# Reading Substitutions on a Nanobody Against TusC

The target is TusC, a sulfurtransferase complex subunit from Oceanospirillales.

Target sequence: MMSEQRILIIVRHPPIGSSWVREALEAALVGAALGQSISLLFMGEGVLALLPDQQTGPLGQKGTGAMIDVLPLYDIEQIHVDQESLERLGLRQEQLNCETRLASPVNLITQHDLVLNF

Starting binder, a nanobody numbered sequentially along the chain: QVKLEESGGGSVQTGGSLRLTCAASGRTSILDIMGWFRQAPGKEREFVSGIELSGGSTGYADSVKGRFTISRDNAKNTVDLQMNSLKPEDTAIYYCAAWDLSITIILFREANYWGQGTQVTVSS

A model of the two together, with the target as the first chain:
Amino acid sequence: MMSEQRILIIVRHPPIGSSWVREALEAALVGAALGQSISLLFMGEGVLALLPDQQTGPLGQKGTGAMIDVLPLYDIEQIHVDQESLERLGLRQEQLNCETRLASPVNLITQHDLVLNF
Amino acid sequence: QVKLEESGGGSVQTGGSLRLTCAASGRTSILDIMGWFRQAPGKEREFVSGIELSGGSTGYADSVKGRFTISRDNAKNTVDLQMNSLKPEDTAIYYCAAWDLSITIILFREANYWGQGTQVTVSS
């Protein structure tokens, strides 16, 4: 029986042009299914994954958006976003497609046993 | 391949200030975060403060927020910890720590690189 660990998954890469965001979300869902405590931190261009499809342009991010929508069903409710990253991209927290908490990345990292970086 | 050297420790009275410096040398370009842990006698080593070297994002333990300030100088590869309003419970060996986040799996409490430690003593 696996012991519960506090796992932080960092999403740094944009949702378009690679599979990084999808892979991060898959790792989060698998970890939660295995009984681990999962928190997510979106920073850098990874915060773009949290925008609704209409606000991310004509290419859309429909695959990753659907995965983000189901996170609460897997008891993944600790979804964090780096405020400095939002400001650098000219975004507000209110534009995001899910409930998020602003976090300092360094503080958040120190509160977890394991960090997976995407 | 990375060496961390602390300086600035010493003894002060309650309410005093000290400034610690950690200098990194060697393959410093791989470092993403630098920071400080401390260990008081009979206690486990605990996180104090850290800073992300590229973006400047900072973090602090609750016990030091508002009293300690971490800063970086990327040109010199140094990180400073300004410690104000010191209390006797801040007495500890302070260790510089550094992390390379290019590794996909990181155990944060086990930093990739450690300094030798510098003693800070705060007397009543």

All structures and binding effects here are computed estimates, not measurements, and only experiments could confirm them.

## Round 1: G50F

What happens when Gly50, in the binder's CDR2 loop, gives up its bare backbone for a large aromatic ring?

Prediction: G50F is predicted to bind more weakly, so the starting design remains the best design so far. The model finds no reliable placement on the target for either version. Contacts therefore cannot explain the result.

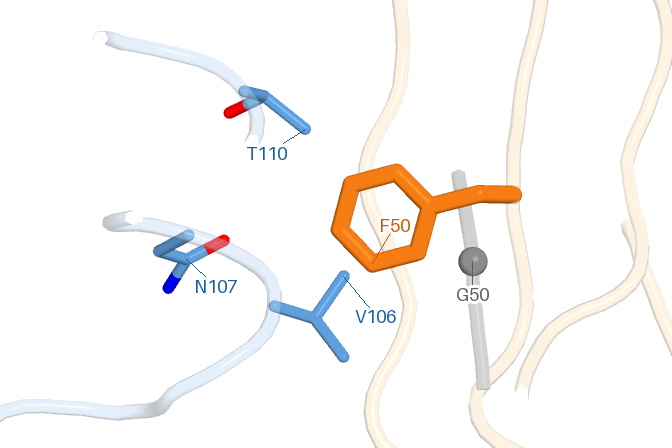
Close-up of G50F, with the old side chain gray, the new one orange and target residues Val106, Asn107 and Thr110 blue. Throughout, dashed lines are the polar contacts of just the one model drawn; a bond that most other predictions lack is treated as absent in the text.

## Round 2: G50D/S57L

Suppose CDR2 changes twice: Gly50 gains a negative charge, and Ser57 trades its small hydroxyl for a greasy side chain. Does the pair help?

Prediction: predicted affinity decreases, and the pair is not kept. The placement is again unreliable before and after, and the two effects cannot be separated.

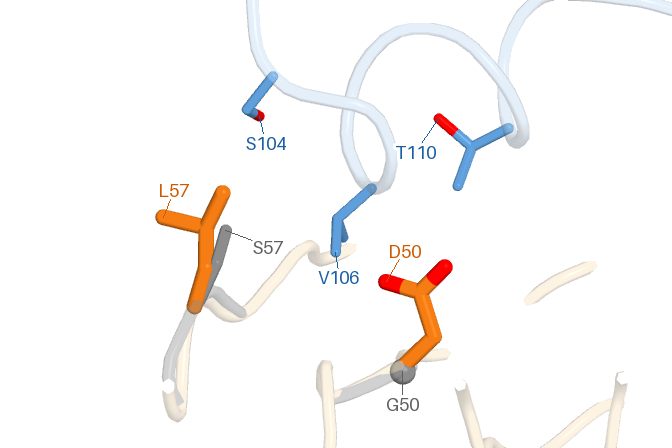
Close-up of G50D/S57L, the old binder laid onto the new pose, with target residues Ser104, Val106 and Thr110.

## Round 3: S57F

What if Ser57 alone changes, this time to an aromatic Phe?

Prediction: this substitution is predicted to bind more weakly than the best design so far, which is still the starting one. Losing a small polar group may be part of the cause, but that is only an inference, since no dependable contacts are modelled for Ser57 or Phe57.

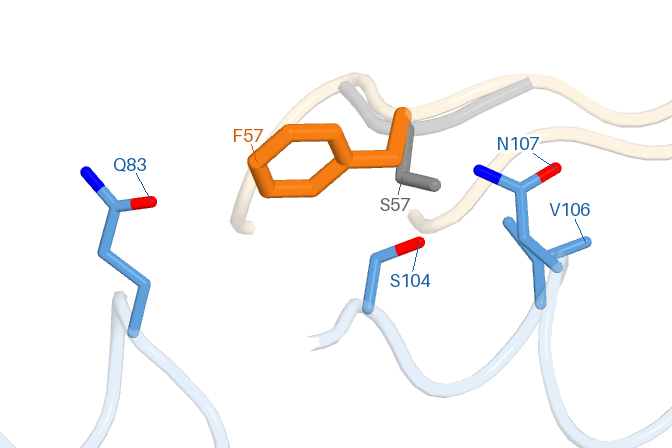
Close-up of S57F, the old binder laid onto the new pose, with target residues Gln83, Ser104, Val106 and Asn107.

## Round 4: G59Y

Gly59 sits near the end of CDR2. Could Tyr, which offers both a ring and a hydroxyl, find something to hold?

Prediction: predicted affinity decreases with G59Y, and Gly59 stays. Bulk may be unwelcome here, though without a trustworthy placement this remains a tentative inference.

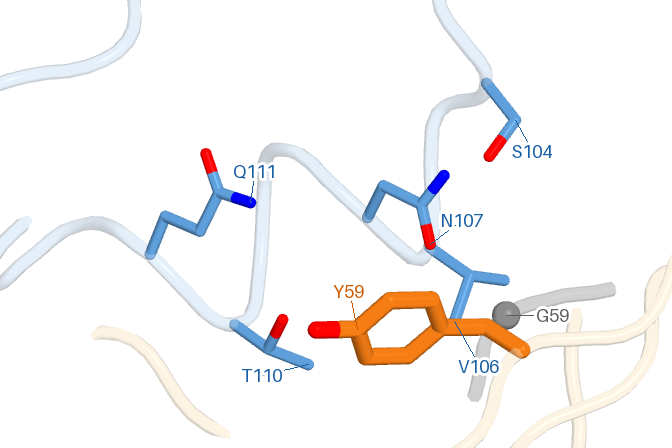
Close-up of G59Y, with target residues Ser104, Val106, Asn107, Thr110 and Gln111.

## Round 5: S57I/I106M

Now two loops change together. Ser57 in CDR2 becomes branched, nonpolar Ile, while Ile106 in CDR3 becomes the longer, more flexible Met. Which way does the balance tip?

Prediction: the double substitution is predicted to bind more weakly and is set aside. Neither residue has a reliable modelled contact, and the round cannot say which change matters.

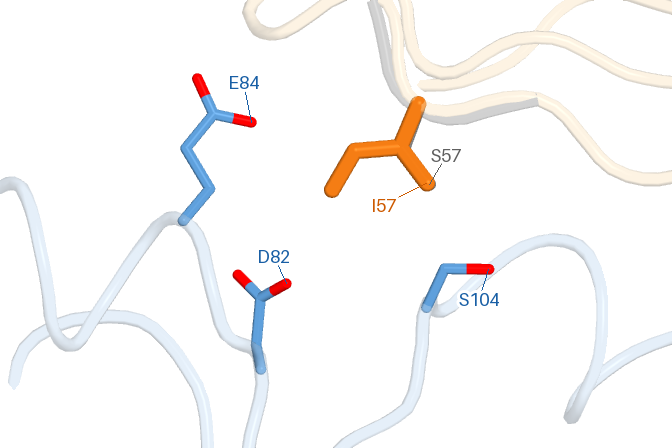
Close-up of S57I from the S57I/I106M round, the old binder laid onto the new pose, with target residues Asp82, Glu84 and Ser104.

## Round 6: I51P/L101H

Pro stiffens a backbone, and His is more polar than Leu. What do they do at Ile51 in CDR2 and Leu101 in CDR3?

Prediction: together they lower predicted affinity, so the starting design is still the one to beat. Both substitutions remove a flexible nonpolar side chain, but the contacts are too uncertain to show whether that is the reason.

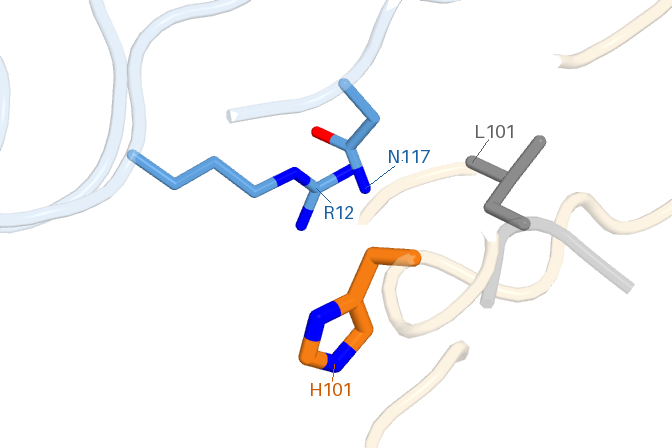
Close-up of L101H from the I51P/L101H round, with target residues Arg12 and Asn117.

## Round 7: S57I/F108W

Ile returns at position 57, now alongside a larger aromatic, Trp, in place of Phe108 in CDR3. Does the new partner change the answer?

Prediction: no gain appears; the pair is predicted to bind more weakly and is not carried forward. The modelled placement is unreliable, so F108W cannot be judged separately.

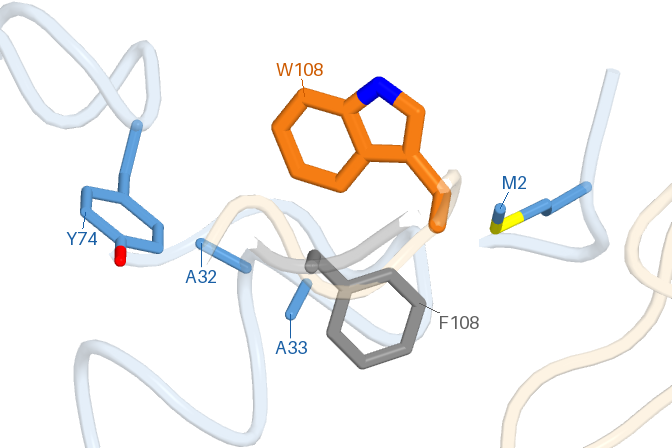
Close-up of F108W from the S57I/F108W round, the old binder laid onto the new pose, with target residues Met2, Ala32, Ala33 and Tyr74.

## Round 8: S57I

What does Ile57 do with no second substitution beside it?

Prediction: predicted affinity decreases again, and Ser57 is retained. S57I is thus unfavorable by itself, which means the two earlier pairs containing it say little about I106M or F108W. No dependable contact shows why.

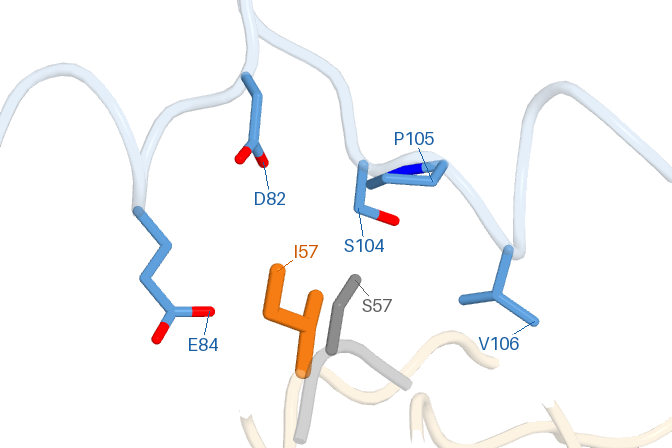
Close-up of S57I, with target residues Asp82, Glu84, Ser104, Pro105 and Val106.

## Round 9: G50E

Back to Gly50. Would a longer, negatively charged Glu do well there?

Prediction: G50E is predicted to bind more weakly than the best design so far, so Gly50 stays. Burying a charge without a partner is usually costly, but the uncertain placement leaves open whether that happens here.

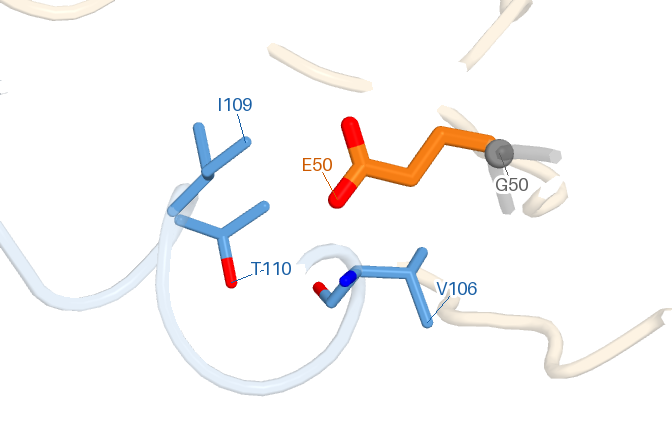
Close-up of G50E, with target residues Val106, Ile109 and Thr110.

## Round 10: G59F/F108Y

Phe59 resembles the earlier Tyr59 without its hydroxyl, while Tyr108 adds a hydroxyl to Phe108. How does this exchange fare?

Prediction: predicted affinity decreases, and both original residues remain. Another large ring at position 59 fits the suspicion about bulk, but F108Y may contribute too, and the contacts do not settle it.

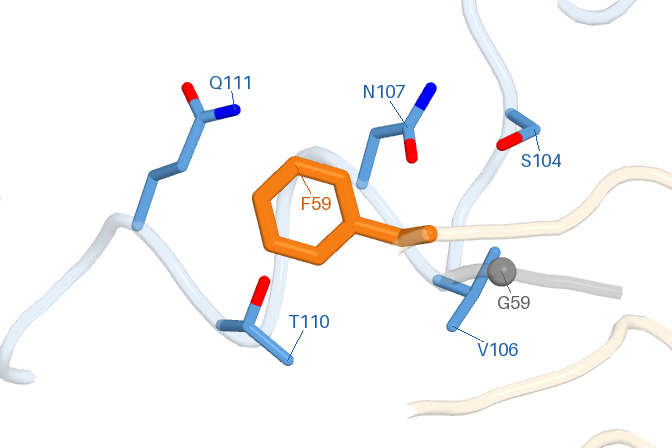
Close-up of G59F from the G59F/F108Y round, with target residues Ser104, Val106, Asn107, Thr110 and Gln111.

## Round 11: S57L/R109E

Leu replaces Ser57, and in CDR3 Arg109 switches from positive to negative. Is the charge reversal useful?

Prediction: the combination is predicted to bind more weakly, leaving the starting design in place. With no reliable contacts and two changes at once, the charge reversal has no verdict of its own.

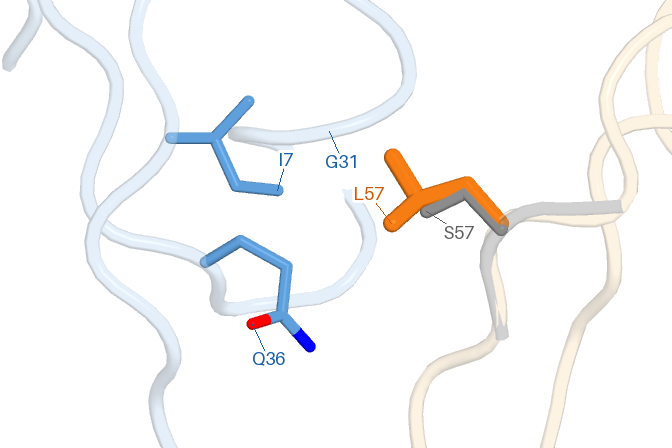
Close-up of S57L from the S57L/R109E round, the old binder laid onto the new pose, with target residues Ile7, Gly31 and Gln36.

## Round 12: I106F

What if Ile106 in CDR3 becomes Phe, keeping its nonpolar character but gaining a flat aromatic ring?

Prediction: I106F is predicted to bind more tightly and becomes the best design so far. The model now places the binder credibly: Phe106 rests against the target's Val115, and the two residues share a backbone-to-backbone hydrogen bond. The ring's larger nonpolar surface probably helps, although the unreliable earlier placement prevents a contact-by-contact comparison.

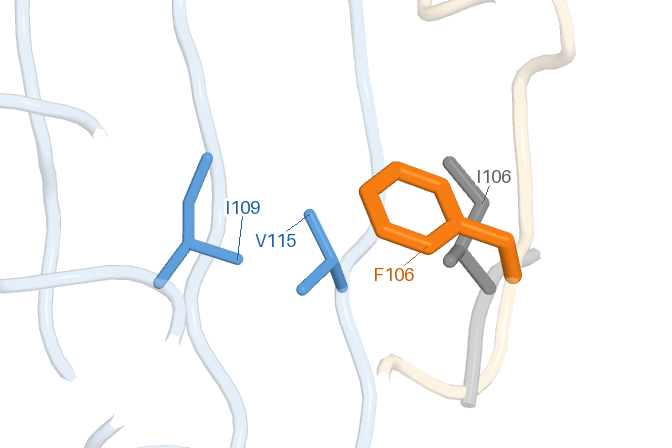
Close-up of I106F, with target residues Ile109 and Val115.

## Round 13: G59A/I103V

Starting from the Phe106 design, Gly59 gains a single methyl group and Ile103 in CDR3 shrinks slightly to Val. Can such small changes matter?

Prediction: predicted affinity increases, and both are carried forward. Gly59 only grazes the target's Val106 and Asn107, whereas Ala59 sits firmly against them, plausibly because its methyl adds nonpolar surface. Residue 103 touches Asn117 lightly either way.

There are trade-offs. Binder Glu52 gains a hydrogen bond to Ser104 and contact with Pro105, but comes near the like-charged Glu84. Ser57 loses hydrogen bonds to Ser104 and to the backbone of Val106. The credit cannot be divided between the two substitutions.

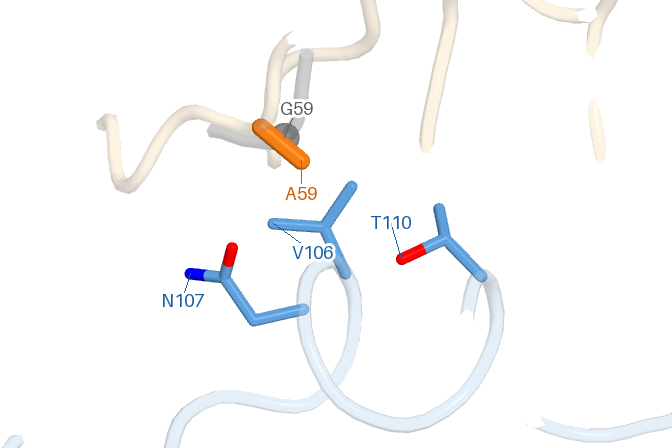
Close-up of G59A from the G59A/I103V round, with target residues Val106, Asn107 and Thr110.

## Round 14: T104P/L107R

In CDR3, Thr104 becomes rigid Pro, and nonpolar Leu107 becomes long, positively charged Arg. Is giving up Leu a loss?

Prediction: the pair is predicted to bind more tightly and is now the best design so far. Pro104 keeps the backbone-to-backbone hydrogen bond with target Asn117. Arg107 still lies against Leu114, as Leu107 does, while its side chain adds hydrogen bonds to Gln5 and to the backbone of Asp113. That mix of reach and polarity may explain the gain, but T104P is not tested separately.

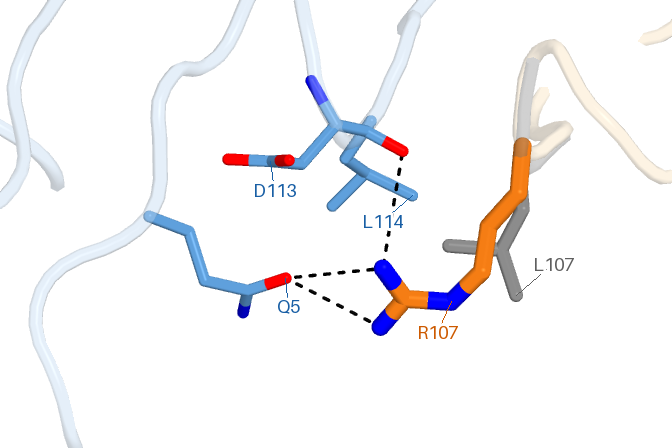
Close-up of L107R from the T104P/L107R round, with target residues Gln5, Asp113 and Leu114.

## Round 15: G50L/W99F

Position 50 now receives Leu, nonpolar but not aromatic, and Trp99 in CDR3 becomes the smaller Phe. What follows?

Prediction: predicted affinity increases, and the pair is adopted. Gly50 barely reaches target Val106, while Leu50 packs against it, a likely source of benefit. Residue 99 has no lasting target contact before or after.

The gain comes despite losses: binder Asp32 gives up its salt bridge with Arg12, and Glu52 its hydrogen bonds to Ser104 and the backbone of Val106.

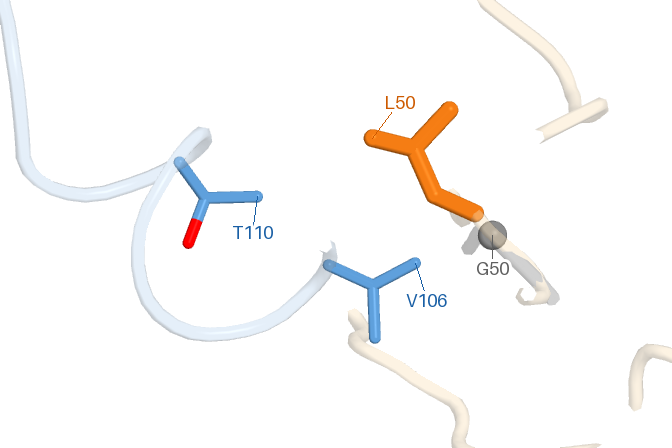
Close-up of G50L from the G50L/W99F round, with target residues Val106 and Thr110.

## The Overall Best Design

The round 15 design is the overall best, with far higher predicted affinity than the starting binder. It combines I106F, G59A/I103V, T104P/L107R and G50L/W99F.

Final binder sequence: QVKLEESGGGSVQTGGSLRLTCAASGRTSILDIMGWFRQAPGKEREFVSLIELSGGSTAYADSVKGRFTISRDNAKNTVDLQMNSLKPEDTAIYYCAAFDLSVPIFRFREANYWGQGTQVTVSS

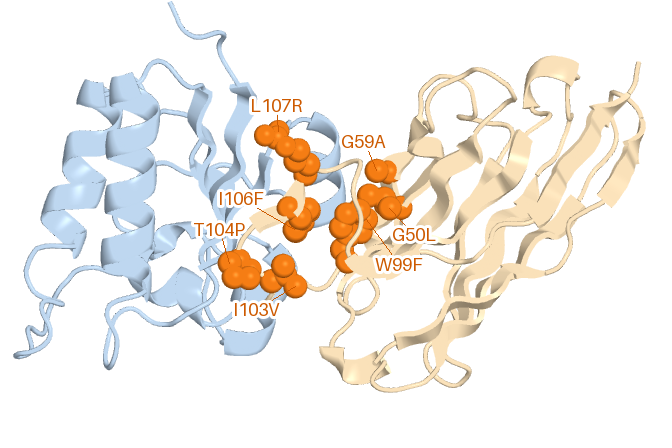
The whole final complex, target pale blue and binder pale orange, with side chains that differ from the start as orange spheres.

## What This Target Wants From a Binder

The predictions favor a nonpolar core facing the target's Val106, Ile109 and Thr110 helix and its Leu114 to Asn117 strand. In CDR3, position 106 favors Phe, the clearest lesson because I106F is tested alone. Ile105 and Phe108 also pack here; neither Trp nor Tyr at 108 helps in the pairs tried.

In CDR2, position 59 favors small Ala over large aromatics, and position 50 favors Leu over Phe or acidic residues. Both favorable changes arrive in pairs, and the backgrounds differ, so these preferences stay provisional. Position 57 is best left as Ser: Phe and Ile each fail alone, and Leu fails in pairs.

Position 107 suits Arg, which combines nonpolar contact with hydrogen bonding, though its gain is shared with T104P. Positions 103 and 104 contribute backbone hydrogen bonds to Asn117, so loop shape deserves protection there. Finally, avoid adding negative charge near Asp82 and Glu84, where binder Glu52 already sits close to like charges; Ser54, by contrast, offers Glu84 a hydrogen bond.